Designing a minibinder against an LprI domain protein

The target was the lysozyme inhibitor LprI N-terminal domain-containing protein from the Rhizobium/Agrobacterium group.

Target sequence: MTSKLAAILLSGTLATTLLAPNLATPAAAASFDCERTDLAPDEKVICDTRVLNDADVKMVTTFDILTSLLAMGNRDKLREEQSAWLKKRQACGGDAACLTGAYEERMKQLNEAYEGLSRPL

Starting binder sequence: MSLFERFFKRLRNLKPRRLRRLIRKILKFIKDGGDDGDEAAREAVREFLREMFGDDAEEFLEALKNNKESALFYLLQIQLSLDNSEDDDDD

In silico complex, binder last:
Amino acid sequence: MTSKLAAILLSGTLATTLLAPNLATPAAAASFDCERTDLAPDEKVICDTRVLNDADVKMVTTFDILTSLLAMGNRDKLREEQSAWLKKRQACGGDAACLTGAYEERMKQLNEAYEGLSRPL
Amino acid sequence: MSLFERFFKRLRNLKPRRLRRLIRKILKFIKDGGDDGDEAAREAVREFLREMFGDDAEEFLEALKNNKESALFYLLQIQLSLDNSEDDDDD
């Protein structure tokens, strides 16, 4: 009798993993925290749509590398363009087609910044 | 071929999702710098690189630290080349 209770206690400790392992890995990394409770409409759709989440990660990573390579004046310009683009993205609201077009446009702008960097080097 | 060219050429053989994660780890390592004292970030990159490159990992880490602008340029070229691959197996 008591030995079965000891086995149940050990099983009980294993059961404590019921929820933890599967709750830790929601959406992929984005330019913002998808686990926030105050997500804007555009942010909610980006977090819920794999293609848009992947586009955001690519955009942010590209932007981060460029800001690390650019001289102060061009870096400030790129940051100002990022802020203006974010307002455009926010204006899409939850419209996934609008958001997809916004990310395509931003990647085009970032590629143009890359082309400028290659030439001065 | 420079150390960076040889090393980044080998990185292009990774599957795109794994390569994206590695790019972000290397970027964080470069931006944090060696003087930040973030040994956890340095160790994470080192362990990843040892798994892939064995003995060359430490030489590459020192090269990243000593040649940040060149490393960032190679990372950017790889990052921009990843757009279409979306991994046939996104998950």
């Amino acid at each position: 009798m008591t030995s079965k209770l000891a086995a149940i206690l050990l099983s009980g400790t294993l059961a404590t993993t019921l929820l933890a392992p599967n709750l830790a890995t929601p959406a992929a990394a984005a330019s913002f925290d998808c686990e926030r409770t105050d997500l804007a409409p555009d942010e909610k759709v980006i977090c819920d749509t794999r293609v848009l989440n992947d586009a955001d990660v690519k955009m942010v990573t590209t932007f981060d590398i460029l800001t690390s390579l650019l001289a102060m004046g061009n870096r400030d310009k790129l940051r100002e363009e990022q802020s203006a683009w974010l307002k455009k993205r926010q204006a899409c609201g939850g419209d996934a087609a609008c958001l997809t077009g916004a990310y395509e446009e931003r990647m085009k702008q970032l590629n143009e910044a890359y082309e400028g960097l290659s030439r001065p080097l | 071929m420079s150390l960076f060219e040889r090393f980044f050429k080998r990185l292009r053989n990774l599957k795109p999702r794994r390569l994206r994660r590695l790019i972000r780890k290397i970027l964080k390592f470069i931006k944090d710098g060696g003087d930040d004292g973030d040994e956890a970030a340095r160790e994470a990159v080192r362990e990843f690189l040892r798994e892939m490159f064995g003995d060359d990992a430490e030489e590459f880490l020192e090269a990243l630290k000593n040649n940040k602008e060149s490393a960032l340029f190679y990372l950017l070229q790889i990052q921009l080349s990843l757009d279409n691959s979306e991994d046939d197996d996104d998950d």

All structures and binding effects described here were predicted by computer, not measured in a laboratory.

1. The starting binder served as the first template, the best design so far. Asn84→Leu changed a loop residue with no consistent target contact. The model suggested that this left affinity much higher than before. Leu84 packed against target Asp54, while binder Arg20 gained a salt bridge to that aspartate and contact with target Val57. Leucine probably helped seat this edge of the interface, and the variant became the template.

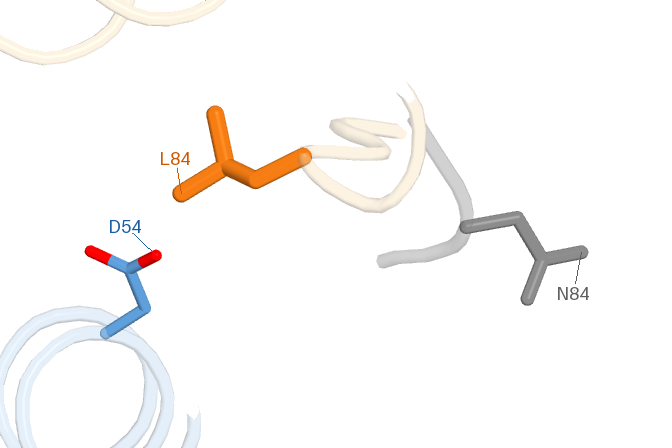
Asn84→Leu beside target Asp54, with the old side chain in gray, the new one in orange and the target in blue. In every panel, a dashed line is a polar contact in that particular model; only those that persist from model to model count as bonds in the text.

2. Leu75→Lys and Leu76→Phe altered neighbors in helix 5. Both leucines had touched target Ile65, and Leu76 also reached target Leu66 and Tyr114. For this pair, predicted binding was far lower. The model could not place the binder reliably. A charge or a bulky ring might have disrupted this hydrophobic patch, but their effects could not be separated.

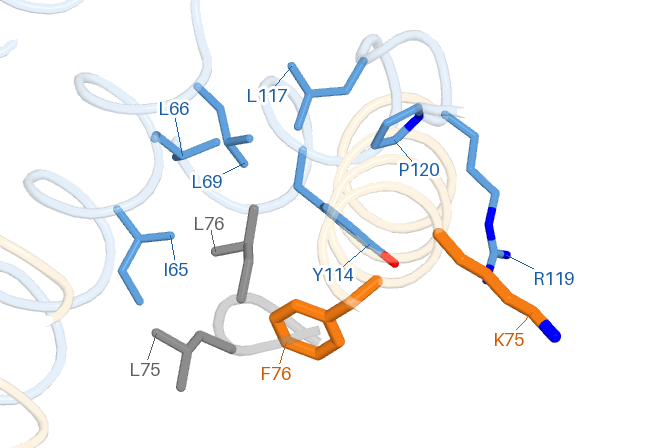
Leu75→Lys and Leu76→Phe, overlaid on the template's pose near target Ile65, Leu66 and Tyr114.

3. Leu72→Lys and Gln79→Val also fell in helix 5. Leu72 had rested on target Ile65, Ser68 and Leu69. Gln79 had lain against target Thr61, Thr62 and Ile65, hydrogen bonding to Thr62 and the Lys58 backbone. With both substitutions, the binder's predicted hold loosened greatly. Lys72 lost Ile65, and Val79 kept only Thr61, so either could have been responsible.

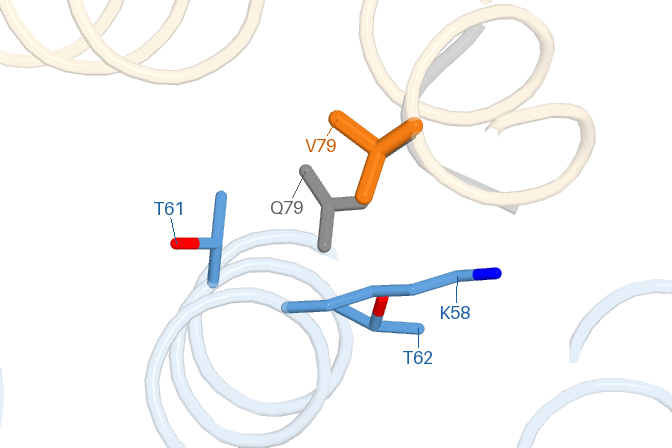
Gln79→Val near target Lys58, Thr61 and Thr62.

4. Leu72→Lys was next paired with Leu82→Val, in a loop where the Leu82 backbone had hydrogen bonded to target Lys58. Placed in the template, the pair shifted computed binding very unfavorably. Val82 made no lasting contact, Lys72 again missed target Ile65, and binder Gln79 stopped packing on target Thr62 and Ile65. New contacts from binder Arg17, Arg20 and Leu84 apparently could not compensate.

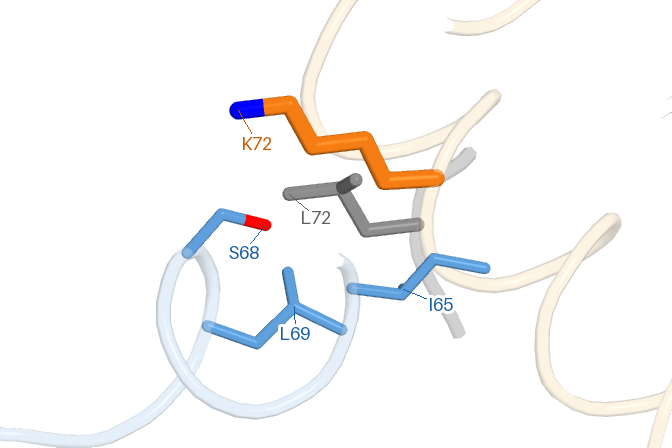
Leu72→Lys near target Ile65, Ser68 and Leu69.

5. Leu75→Phe and Leu80→Asn replaced helix 5 residues that had touched target Ile65 and Tyr114, respectively. The model suggested that affinity ended far below the template's. No dependable binding arrangement emerged. Phenylalanine may have crowded the interface, or polar asparagine may have covered the target's tyrosine poorly.

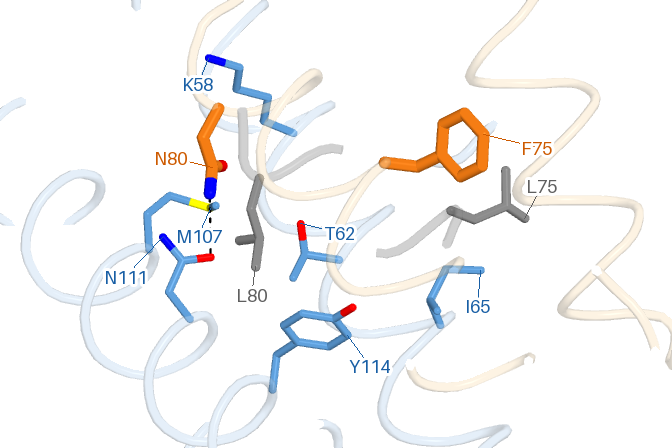
Leu75→Phe and Leu80→Asn with surrounding target residues, including Ile65 and Tyr114.

6. Gln79→Val was tested alone, at the residue that had hydrogen bonded to target Thr62 and the Lys58 backbone. For this substitution, predicted binding was much lower. Val79 touched only target Thr61 and the binder shifted, losing the bonds from its Arg20 to target Asp54 and from its Arg24 to Thr61. Valine is short and has no polar group, so it probably could not replace glutamine as an anchor.

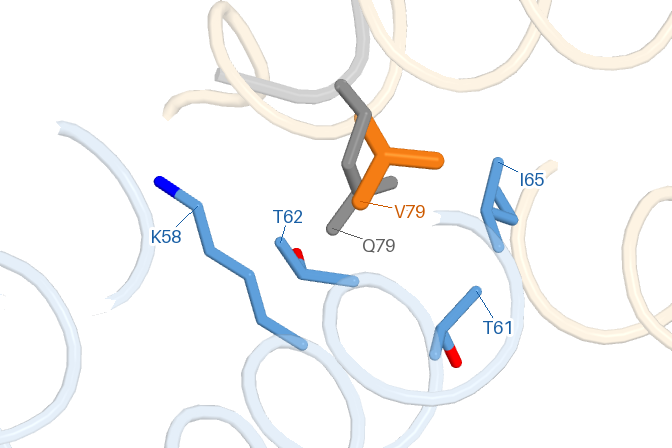
Gln79→Val among target Lys58, Thr61, Thr62 and Ile65.

7. Glu69→Ala changed a helix 5 residue lying against target Pro120, and Asp87→Glu changed a loop residue with no regular partner. With these, the modelled hold on the target loosened sharply. Yet Ala69 still touched Pro120 and Glu87 remained free, so the contacts did not explain the loss.

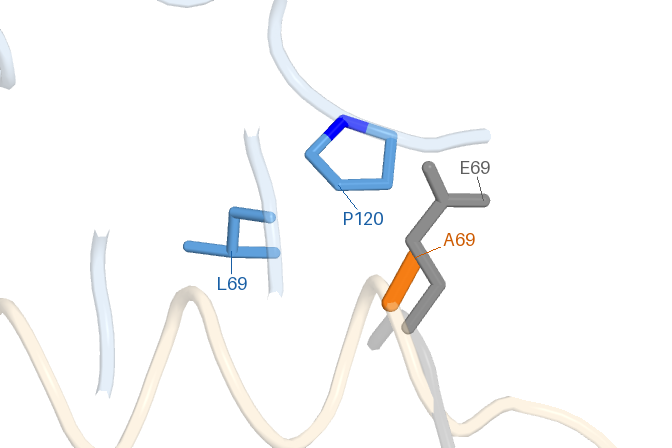
Glu69→Ala near target Leu69 and Pro120.

8. Lys31→Gln altered a helix 2 residue that had only grazed target Asp64 and Ser68, while Asp89→Tyr altered an unengaged loop residue. Introduced together, they left predicted binding about where it was. Gln31 hydrogen bonded to Ser68, Tyr89 packed on target Arg50, and binder Leu27 reached Asp64. These peripheral contacts seemed to add little, and the template was kept.

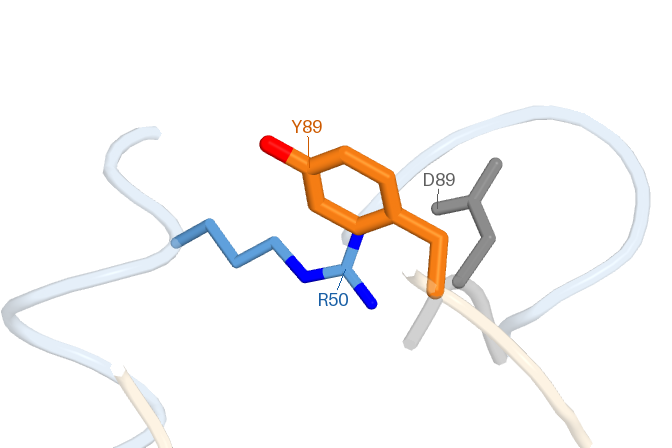
Asp89→Tyr beside target Arg50.

9. Leu72→Lys by itself replaced the leucine that had covered target Ile65, Ser68 and Leu69. The model suggested that it left affinity lower than before. Lys72 kept the last two contacts but lost Ile65, and the binder moved, separating its Gln79 from target Thr62. Lysine's flexible, charged side chain was probably a poor match for this nonpolar surface. The drop was smaller than in variants 3 and 4, implying that the accompanying substitutions there had costs too.

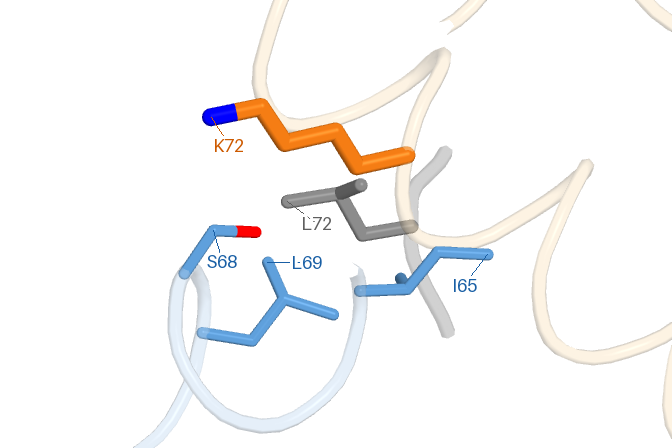
Leu72→Lys alongside target Ile65, Ser68 and Leu69.

10. Leu27→Val in helix 2 and Gln77→Met in helix 5 changed residues packed against target Ile65 and Tyr114, respectively. For this combination, computed binding was roughly steady. Val27 retained Ile65, whereas Met77 only brushed Tyr114. Binder Arg24 and Gln79 each lost a hydrogen bond, perhaps offset by new packing of binder Arg17 and Arg20 around target Arg50 and Asp54. The variant was not adopted.

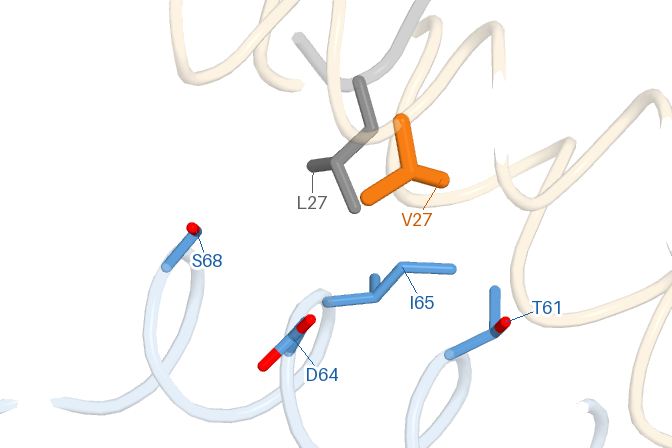
Leu27→Val near target Thr61, Asp64, Ile65 and Ser68.

11. Arg20→Leu was combined with Phe73→Trp. Arg20, in helix 2, had formed a salt bridge with target Asp54 and touched Val57, while Phe73, in helix 5, had lain on target Tyr114, Arg119 and Pro120. With both, the predicted hold loosened. Trp73 additionally reached target Leu117 and Ser118, and Leu20 packed on target Val57 and Lys58 but could form no salt bridge. That loss may have outweighed the extra packing, although the larger ring could also have been at fault.

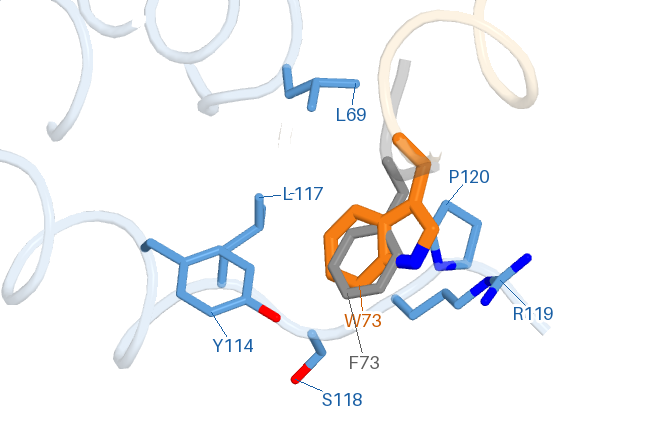
Phe73→Trp near target Leu69, Tyr114 and Leu117 through Pro120.

12. Leu76→Lys replaced the residue nestled among target Ile65, Leu66 and Tyr114. In the template, it shifted predicted binding very unfavorably. The model found no convincing placement for the binder. Burying a charge among these side chains was probably too costly, and together with variant 2 this suggested a site selective for both polarity and shape.

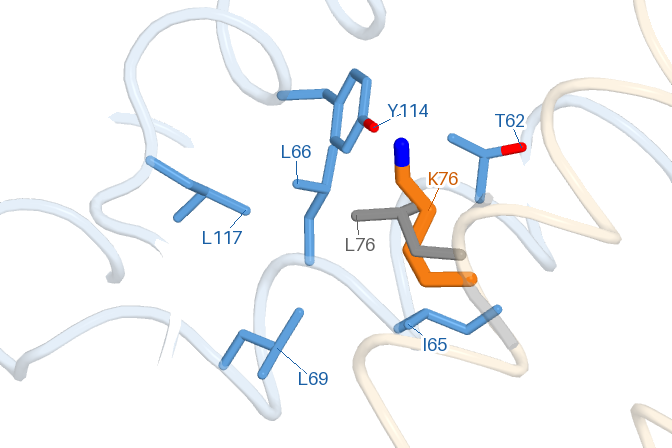
Leu76→Lys, overlaid on the template's pose near target Ile65, Leu66 and Tyr114.

13. Leu75→Ala shortened a side chain that had packed on target Ile65. The model suggested that this left affinity far lower. Ala75 scarcely reached Ile65, binder Gln79 lost contact with it, and the bridge from binder Arg20 to target Asp54 disappeared. Since alanine is nonpolar and favors helices, the likely problem was its small size.

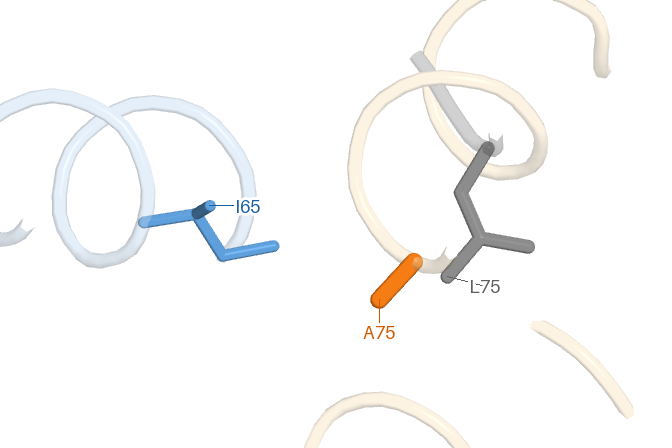
Leu75→Ala beside target Ile65.

14. Asp87→Asn removed a charge from a loop position with no persistent target contact. For this substitution, predicted binding was essentially steady. Asn87 also found no partner, and the template stayed. This tolerance hinted that Glu69→Ala had caused the loss in variant 7, though that substitution was never tested alone.

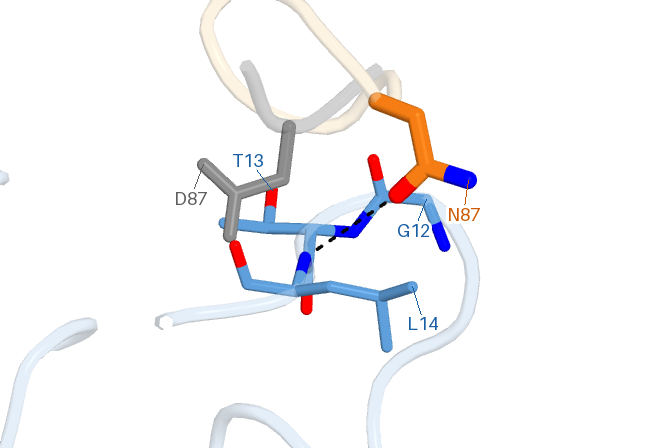
Asp87→Asn with target Gly12, Thr13 and Leu14.

15. Phe4→Leu in helix 1 and Leu64→Ile in helix 4 changed residues that had no stable contact with the target. With this pair, the computed hold tightened. Neither new residue engaged the target, but binder Asp90 formed a salt bridge with target Arg50. Altered packing within the binder may have acted indirectly, though neither substitution could be credited individually. This variant, which retained Leu84, became the template.

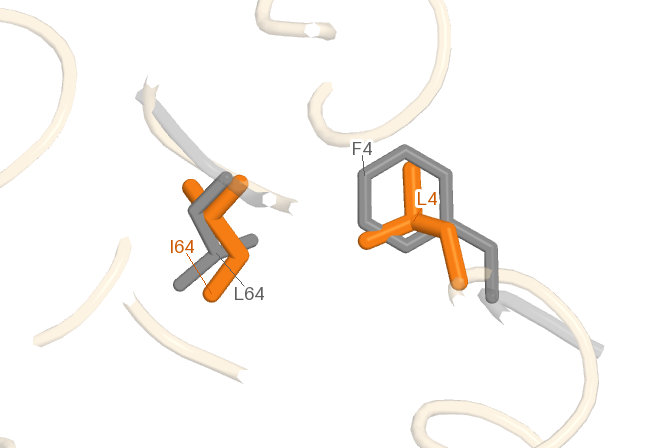
Phe4→Leu and Leu64→Ile, with no target residue near enough to be drawn.

16. Leu72→Lys, at the contact with target Ile65, Ser68 and Leu69, was joined by Asp89→Gly at a free loop position. Placed in the new template, they shifted predicted binding strongly for the worse. Lys72 gained a hydrogen bond to the Ser68 backbone, but both it and binder Leu75 lost Ile65. Binder Phe73 also left target Arg119, and binder Gln77 lost a hydrogen bond to target Tyr114. Uncovering Ile65 probably mattered, while glycine's share remained unknown.

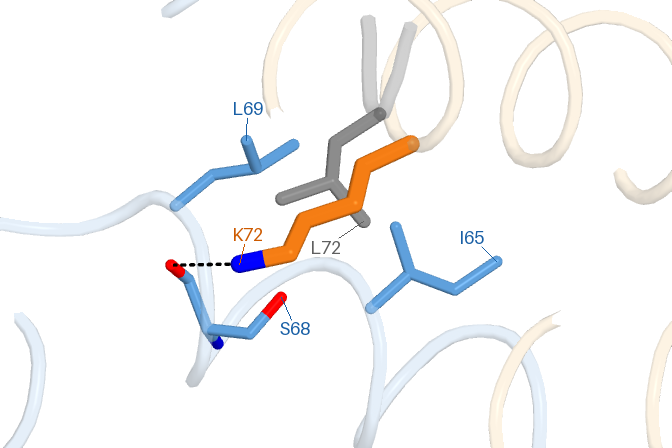
Leu72→Lys with target Ile65, Ser68 and Leu69.

17. Leu75→Ala was repeated in the new template, where Leu75 still rested on target Ile65. The model suggested that affinity fell far below its previous level. Ala75 hardly met Ile65, and hydrogen bonds from binder Gln77 to target Tyr114 and from binder Gln79 to target Thr62 were lost. As in variant 13, a methyl group seemed too small to support the surrounding interface.

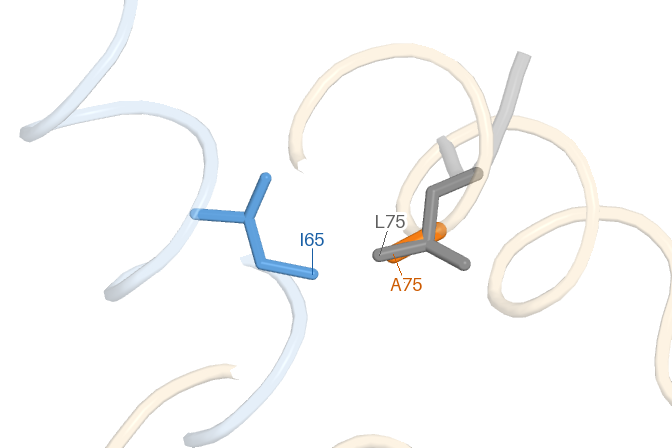
Leu75→Ala next to target Ile65.

The best design overall was variant 15, carrying Phe4→Leu, Leu64→Ile and Asn84→Leu. It was predicted to bind far better than the starting design, with a confidently modelled interface.

Final binder sequence: MSLLERFFKRLRNLKPRRLRRLIRKILKFIKDGGDDGDEAAREAVREFLREMFGDDAEEFLEAIKNNKESALFYLLQIQLSLDLSEDDDDD

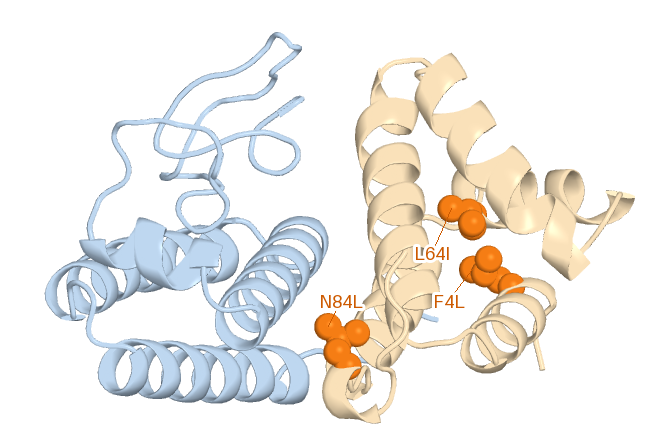
The final complex, with the target in pale blue, the binder in pale orange and the side chains that differ from the start as orange spheres.

The predictions favored a hydrophobic center on binder helix 5, with leucines at 72, 75 and 76 covering target Ile65 and its neighbors. Binder Phe73 and Leu80 extended this surface over target Tyr114, though neither was varied alone. Beside it, the model preferred glutamine at binder position 79, able both to pack and to hydrogen bond with target Thr62 and the Lys58 backbone. Near target Asp54, it favored leucine at binder position 84 and, less certainly, arginine at 20 for the salt bridge.

The predictions argued against lysine at binder positions 72 and 76, alanine at 75 and valine at 79. Phenylalanine at 75 or 76, alanine at 69 and valine at 82 were suspect, but appeared only in pairs. Binder positions 27, 31, 77, 87 and 89 each tolerated a substitution without predicted gain, and extra contacts at the edges did not make up for a disturbed center.